# Fitting a minibinder to a ribosomal protein

A protein surface that mixes oily side chains with charged ones poses a chemical problem. A binder has to shield the nonpolar parts from water without leaving polar groups buried and unpaired. The target here, an HS6-type ribosomal protein (S12/L30/L7a) from Thermotogales, presents such a mixture.

Target sequence: MDEQKINKILTYMGFAARANKIAFGKDMLKEYLSDKRLRKKVLIVAKDAGERVKKDLKIRCEINNVPYIEIADKKTLAKAVGKINLSAVGILDENLAEAIIKLVHAE

Starting minibinder, 91 residues: NSSKGVEVTISRGEDVRMQIKAKGVKDEEGEELARRMRRLAKEAGVDVKMIVWARGSVYVLIINVEDFEKVDRLIEKFIEETERVVAEVSN

Modelled complex:
């Protein structure tokens, strides 16, 4: 994935965060990934997140048919959304989640 | 007065990112404002990816702007609708 796409995803994440439309943290992400009422979901995970955390999140994404995307690092993700520590972010706005998925797949 | 109770922050470029702060507007009225803005965007033929009410503001994201004049007219309508709602609740 090229740098321009990564920067756009980070920008959309930051805007979603300010609009109170992100899921983060273990409990909220678990509920987000399994929420059948949300028709379009995407999980963004830091490349330097712990391997156990990544494995668990990959499994949950597979089970719930949620696209899993690894970009950047924890520091970069945290900065993008105005947080201190952040391994993974879910996007609560369905249209924005779809836009991110399309951006990732536009090859 | 358009500056009272409505504050607009906008970033223009390849995308338009916008926050319209609406003083005194409660969540119910704010959600209705967002719904009306979505209708306006659809009628204008502008693909607005996000229009969301949160914490006293409407957040607007337009991706891949092609027709800047059309988008500018839509933004003016968004601000006008917000001013109307703020005026109604400040009586």
């Amino acid at each position: 994935m090229d740098e321009q796409k990564i920067n756009k995803i980070l920008t959309y994440m930051g805007f979603a965060a300010r609009a109170n439309k992100i899921a983060f943290g273990k409990d909220m992400l678990k509920e987000y990934l399994s929420d059948k009422r949300l028709r379009k979901k995407v999980l963004i995970v830091a490349k330097d997140a712990g391997e156990r955390v990544k494995k668990d999140l990959k499994i949950r994404c597979e089970i719930n048919n949620v696209p899993y995307i690894e970009i950047a690092d924890k520091k970069t993700l945290a900065k993008a959304v105005g947080k201190i520590n952040l391994s993974a972010v879910g996007i609560l706005d369905e249209n924005l989640a779809e836009a991110i998925i399309k951006l990732v797949h536009a090859e | 007065n358009s500056s009272k109770g409505v504050e607009v922050t906008i970033s223009r470029g390849e995308d338009v990112r916008m926050q319209i702060k609406a003083k005194g507007v409660k969540d119910e009225e704010g959600e209705e404002l967002a719904r009306r803005m979505r209708r306006l965007a659809k009628e204008a033929g502008v693909d607005v990816k996000m229009i969301v009410w949160a914490r006293g503001s409407v957040y607007v994201l337009i991706i891949n702007v092609e027709d800047f004049e059309k988008v500018d007219r839509l933004i003016e309508k968004f601000i006008e609708e917000t001013e109307r709602v703020v005026a109604e609740v400040s009586n």

None of these binders has been made or assayed, so every structure and binding effect is a prediction. A script picks the substitutions, and each mutant is built from, and compared with, the running best. At first that is the starting design, which the model cannot place reliably on the target.

## The binder's strands and loops

Q: What does Val52Ser do in strand 3, where the valine has no established contacts?

A: The mutant scores below the starting design and is dropped. Its placement is also uncertain, so contacts cannot explain the result.

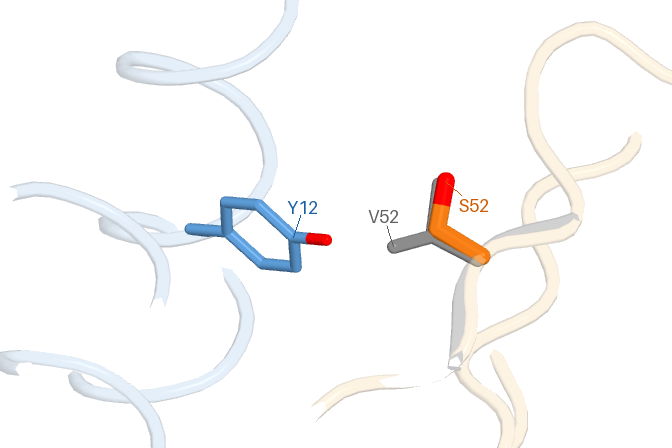
Val52Ser near target Tyr12, with the old binder laid onto the new pose, the old side chain gray, the new one orange and target residues blue. The close-ups each come from a single predicted structure, whose polar contacts are dashed; the discussion ignores those that don't recur across predictions.

Q: How does Arg17Phe + Ala54Lys fare, changing residues in strands 2 and 3 that have no known partners?

A: Predicted affinity is lower, and neither substitution is kept. Adding a ring and relocating a positive charge leaves the binding mode unresolved.

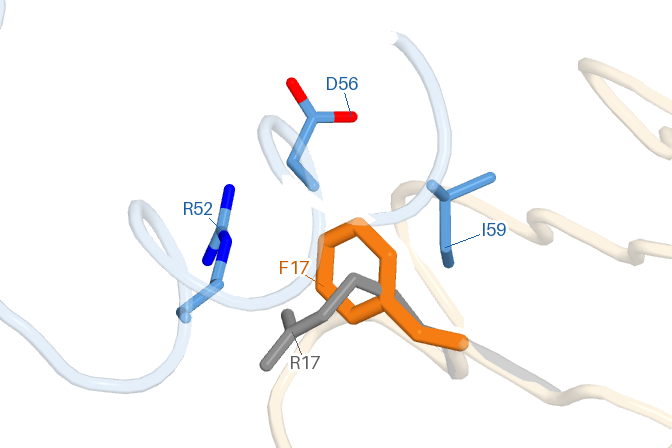
Arg17Phe with target Arg52, Asp56 and Ile59, the old binder overlaid on the new pose.

Q: What about Leu61Lys + Ile63Val, at two nonpolar positions of strand 4, likewise without assigned contacts?

A: The pair is predicted to be damaging and is set aside. No dependable pose emerges. Losing nonpolar surface may matter, but that is a guess from chemistry alone.

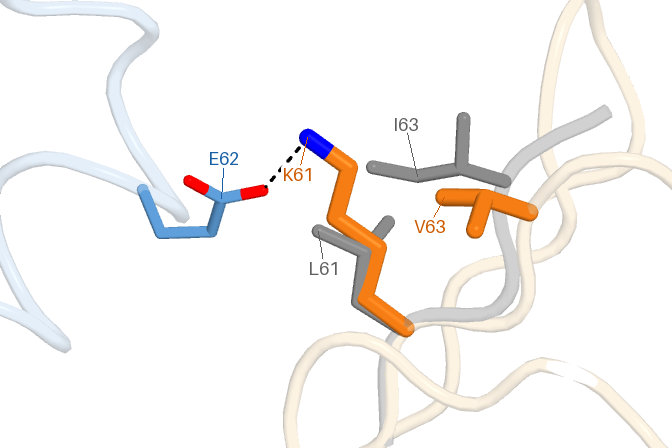
Leu61Lys + Ile63Val with target Glu62, the old binder overlaid on the new pose.

Q: Ala54Val + Asn64Asp enlarges a strand 3 residue and makes a loop acidic, again with no prior contacts to consult. What follows?

A: The result is a predicted loss, so the starting design stays. The model still cannot settle on an interface.

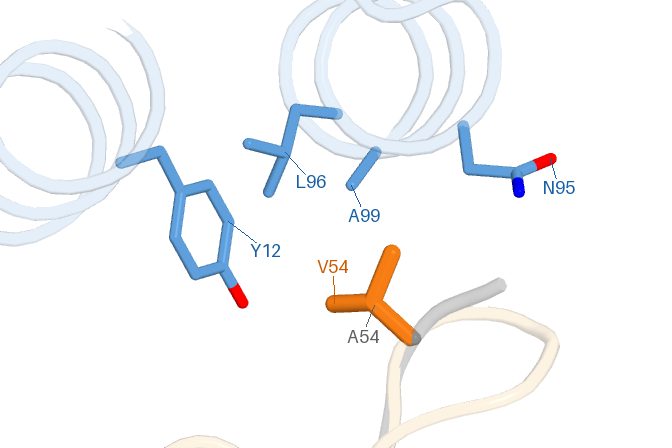
Ala54Val with target Tyr12, Asn95, Leu96 and Ala99, the old binder overlaid on the new pose.

Q: What happens when Glu14Tyr + Arg55Met removes two loop charges whose partners are unknown?

A: This mutant is less likely to bind, by the model, and is discarded. Its position is too uncertain to suggest why.

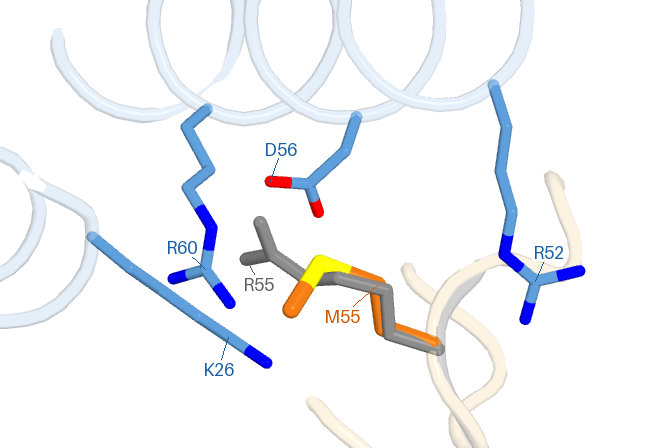
Arg55Met with target Lys26, Arg52, Asp56 and Arg60, the old binder overlaid on the new pose.

Q: And Val52Phe + Ile63Gln, which puts a ring on strand 3 and an amide on strand 4 of the unplaced binder?

A: It scores below the starting design, which remains the running best. Again there are no trustworthy contacts to interpret.

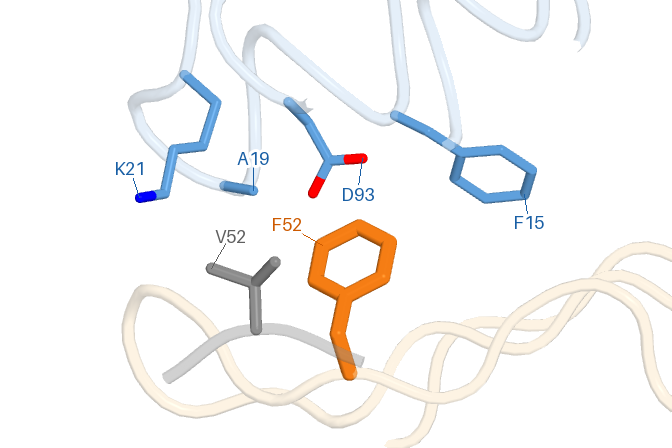
Val52Phe with target Phe15, Ala19, Lys21 and Asp93.

Q: What does Arg17Met do alone, replacing the strand 2 arginine that has no defined partner?

A: It brings a large predicted gain and becomes the running best. The binder now has a clear pose, with its Met17 resting against Thr11, Tyr12 and Phe15 on a target helix. A flexible, uncharged side chain probably suits this largely aromatic patch better than arginine, which is costly to take out of water. Nonpolar character may not be sufficient, given the earlier phenylalanine, although Ala54Lys clouds that comparison.

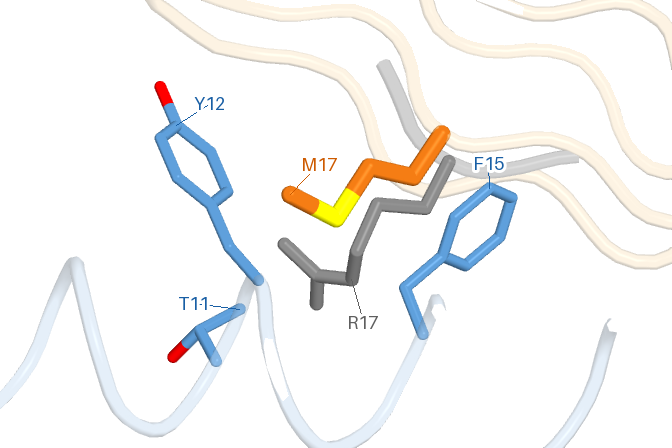
Arg17Met with target Thr11, Tyr12 and Phe15.

## Where the sheet meets the target helices

Q: Binder Lys49, in strand 3, makes a backbone hydrogen bond to target Asn95. Binder Tyr59, in strand 4, lies against target Phe15, Arg18 and Ala19 and hydrogen bonds to the Arg18 backbone. What does Lys49Ala + Tyr59Leu do?

A: Predicted affinity is lower, and the pair is dropped. Ala49 makes a backbone-to-backbone hydrogen bond with target Leu96, while Leu59 keeps the tyrosine's packing partners but lacks its hydrogen bond. That missing bond is a plausible cost, though either substitution could be responsible.

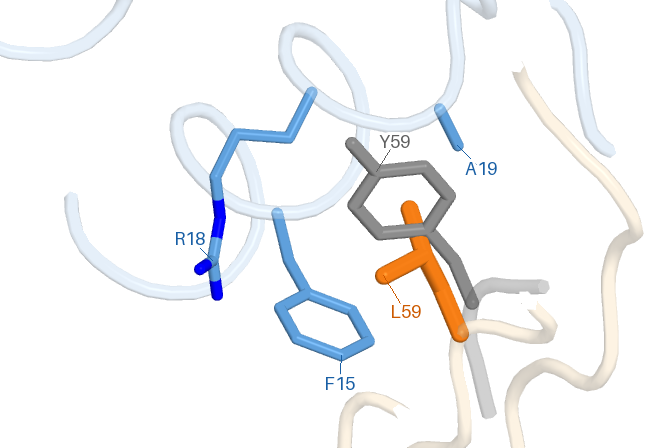
Tyr59Leu with target Phe15, Arg18 and Ala19.

Q: Starting from those same contacts, how does Lys49Glu + Tyr59Glu compare?

A: It scores far below the running best and is rejected. The model no longer finds a reliable pose. Glutamate is probably a poor replacement for a ring lying on target Phe15 and Ala19, and the charge reversal at binder position 49 may contribute.

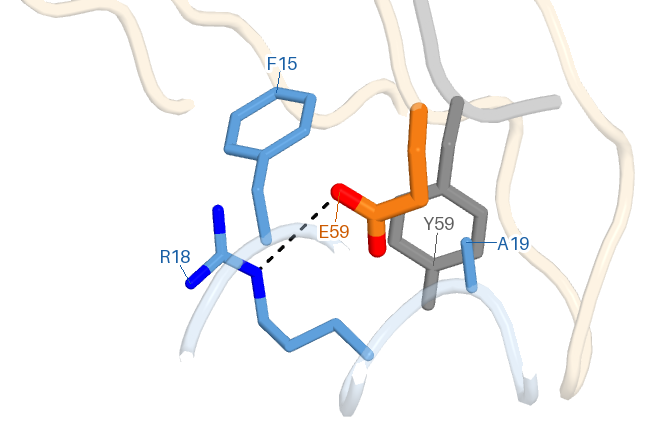
Tyr59Glu with target Phe15, Arg18 and Ala19.

Q: Binder Val48 sits in a loop without lasting target contact, and Ile63 in strand 4 touches target Tyr12. What comes of Val48Gly + Ile63Met?

A: The pair is predicted to be advantageous, and both substitutions carry forward. Met63 reaches target Leu96 and Ala99 as well as Tyr12, while Gly48 has no steady partner. The longer, unbranched side chain may help by spanning more nonpolar surface, but an effect of glycine on the loop cannot be excluded.

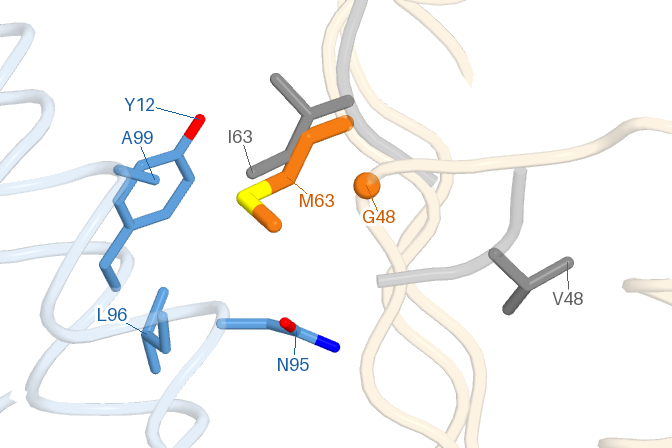
Val48Gly + Ile63Met with target Tyr12, Asn95, Leu96 and Ala99.

## The polar edges

Q: In the binder's loops, Arg55 leans on target Arg18 and hydrogen bonds to its backbone, while Asn64 grazes target Lys8. What does Arg55Ile + Asn64Ser change?

A: The mutant is less likely to bind, by the model, and is not kept. Neither new residue holds a target contact. Isoleucine has neither arginine's reach nor its side-chain hydrogen bond donors, which may account for part of the difference.

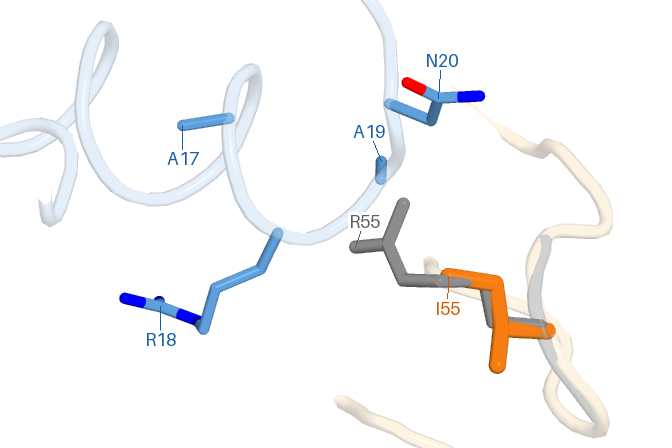
Arg55Ile with target Ala17, Arg18, Ala19 and Asn20.

Q: Binder Glu7, in strand 1, has no persistent contact, and Val52 rests on target Lys21. How does Glu7Ser + Val52Ser fare?

A: It scores above the running best and replaces it. Ser52 stays against target Lys21 and adds a hydrogen bond to the backbone of target Ala19, while Ser7 remains unengaged. A small hydroxyl seems to suit this edge, though the pair shares the credit. Val52Ser alone gives a predicted loss in the starting design, so its value may depend on an established interface.

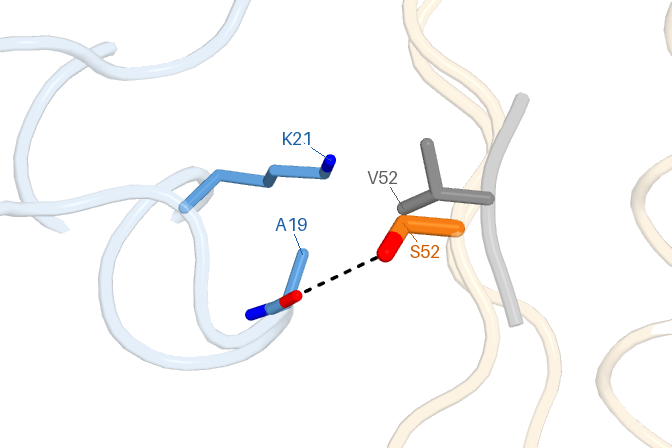
Val52Ser with target Ala19 and Lys21.

Q: The binder's loop residue Glu14 forms a salt bridge with target Lys8. What happens when Glu14Asp shortens it?

A: The substitution is predicted to be tolerated, scoring about the same, and the running best keeps glutamate. Asp14 makes no steady contact. The salt bridge therefore seems to contribute little, as is common where water competes for both charges.

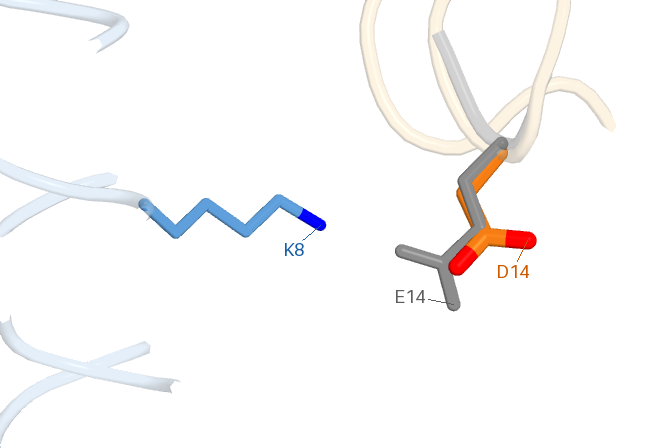
Glu14Asp with target Lys8.

## The central face and its borders

Q: Binder Ala54 touches target Ala19 and Asn20, and binder Leu61 sits against target Tyr12, Phe15 and Leu96. What does Ala54Trp + Leu61Phe do?

A: Predicted affinity is higher, and both rings carry forward. Trp54 keeps alanine's partners, while Phe61 meets target Tyr12, Asn95, Leu96 and Ala99. The larger side chains probably cover the surface more fully, although their effects are not separated here.

Other contacts shift too. Binder Tyr59 regains a hydrogen bond to the target Arg18 backbone that had lapsed, and binder Met63 now touches target Glu98. The binder loses its Glu14 salt bridge, its Ser52 hydrogen bond and the contact of Met17 with target Thr11.

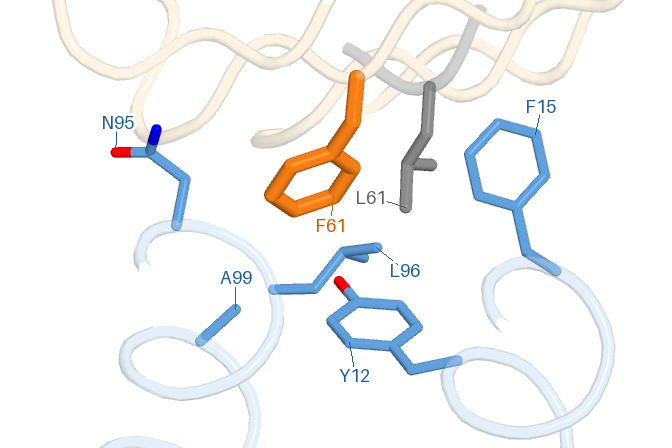
Leu61Phe with target Tyr12, Phe15, Asn95, Leu96 and Ala99.

Q: Binder Ser52 now only brushes target Ala19 and Lys21, while Phe61 has the partners just described. What is the effect of Ser52Ala + Phe61Pro?

A: The predicted loss is large, and the mutant is discarded. It has no dependable placement. Proline is the likelier cause, since it removes the aromatic ring and tends to disrupt a strand, but the pair does not isolate it.

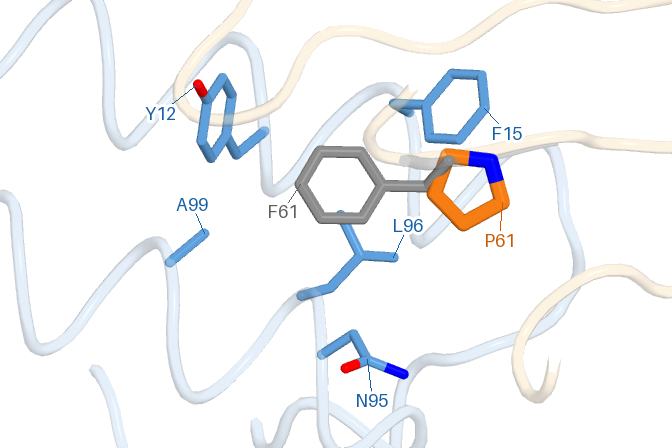
Phe61Pro with target Tyr12, Phe15, Asn95, Leu96 and Ala99, the mutant overlaid on the earlier design's pose.

Q: What about Lys49Ile + Phe61Leu, altering the residue with a backbone bond to target Asn95 and the ring that spans target Tyr12, Asn95, Leu96 and Ala99?

A: This pair is predicted to be severely damaging and is dropped. The binder adopts a different pose, with Leu61 on target Phe24 and Ile49 just reaching target Ile84. Changing both residues beside target Asn95 may undermine the original arrangement.

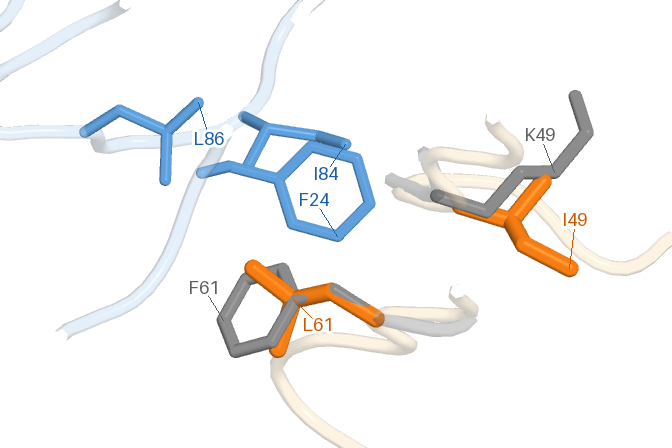
Lys49Ile + Phe61Leu with target Phe24, Ile84 and Leu86, the old binder overlaid on the new pose.

Q: Binder Asn64 now makes glancing contact with target Lys102. How does Asn64Tyr fare?

A: It scores below the running best, so asparagine stays. Tyr64 hydrogen bonds to target Glu98 and Lys102 and lies along the lysine. These added contacts do not explain the result, and they show that a busier interface need not score higher.

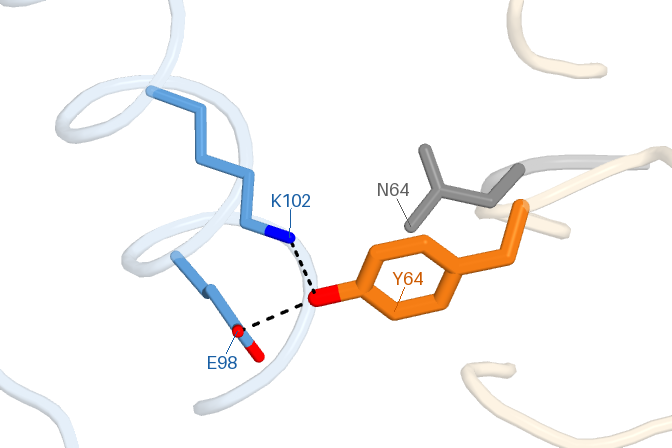
Asn64Tyr with target Glu98 and Lys102.

Q: Phe61Leu + Ala87Glu changes the ring on target Tyr12, Asn95, Leu96 and Ala99, along with a helix 2 residue that has no regular target contact. What follows?

A: Predicted affinity is lower, and neither substitution is kept. Leu61 touches target Tyr12, Phe15 and Leu96, and Glu87 finds no partner. The binder's Glu14 salt bridge returns, as do the contacts of Met17 with target Thr11 and Met63 with target Tyr12. However, binder Tyr59 loses its hydrogen bond and Met63 leaves target Glu98. This suggests that phenylalanine fits better than leucine, though Glu87 could act indirectly.

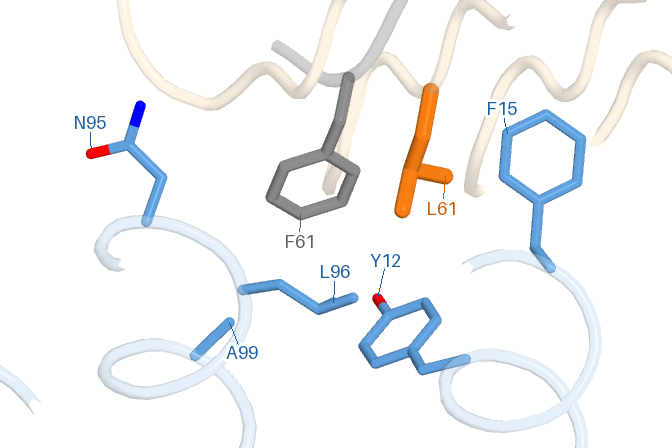
Phe61Leu with target Tyr12, Phe15, Asn95, Leu96 and Ala99.

Q: In the binder's strand 2, Asp15 hydrogen bonds to target Tyr12, and Met17 lies on target Tyr12 and Phe15. What does Asp15Glu + Met17Ala do?

A: The mutant is far less likely to bind, by the model, and is rejected. Its pose becomes uncertain. Alanine is probably too short to cover the aromatic patch, and the longer acid may also misplace the hydrogen bond.

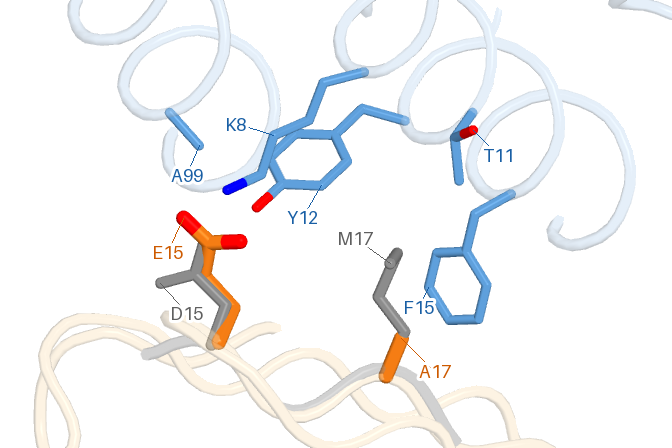
Asp15Glu + Met17Ala with target Lys8, Thr11, Tyr12, Phe15 and Ala99, the mutant overlaid on the earlier design's pose.

## The whole interface

The best design overall carries Glu7Ser + Arg17Met + Val48Gly + Val52Ser + Ala54Trp + Leu61Phe + Ile63Met. It scores far above the starting design, and its interface is predicted with confidence.

Final sequence: NSSKGVSVTISRGEDVMMQIKAKGVKDEEGEELARRMRRLAKEAGVDGKMISWWRGSVYVFIMNVEDFEKVDRLIEKFIEETERVVAEVSN

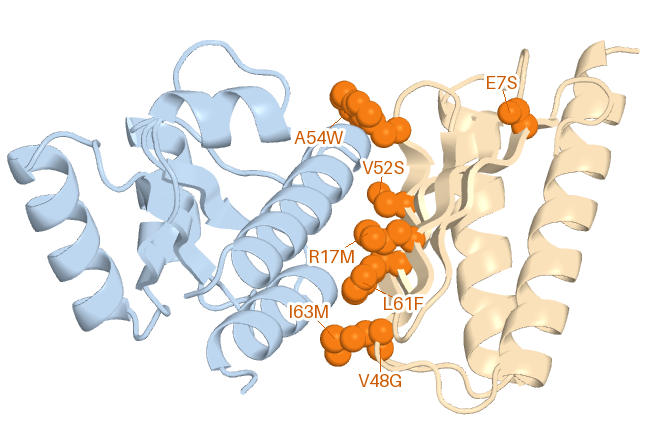
The final complex, with the target pale blue, the binder pale orange and side chains that differ from the start shown as orange spheres.

The predictions favor a sheet that presents methionines and aromatic rings to the target's helices. The clearest evidence is for methionine at binder position 17, over target Tyr12 and Phe15. Paired substitutions support phenylalanine at 61 against target Tyr12, Asn95, Leu96 and Ala99, methionine at 63 against target Glu98 and Ala99, and tryptophan at 54 against target Ala19 and Asn20. Binder Met50 covers target Phe15, Lys21, Asp93 and Leu96, though no mutant probes it.

Around that face, the model favors keeping the binder's hydrogen bonds from Asp15 to target Tyr12 and from Tyr59 to the target Arg18 backbone, along with the backbone bond between Lys49 and target Asn95. Serine at binder position 52 and arginine at 55 also appear suitable, while the Glu14 salt bridge seems dispensable.

The predictions argue against arginine at binder position 17 and tyrosine at 64. With the caution that paired substitutions require, they also discourage shrinking position 17, putting a charge at 54, 59 or 61, and placing proline at 61 in strand 4.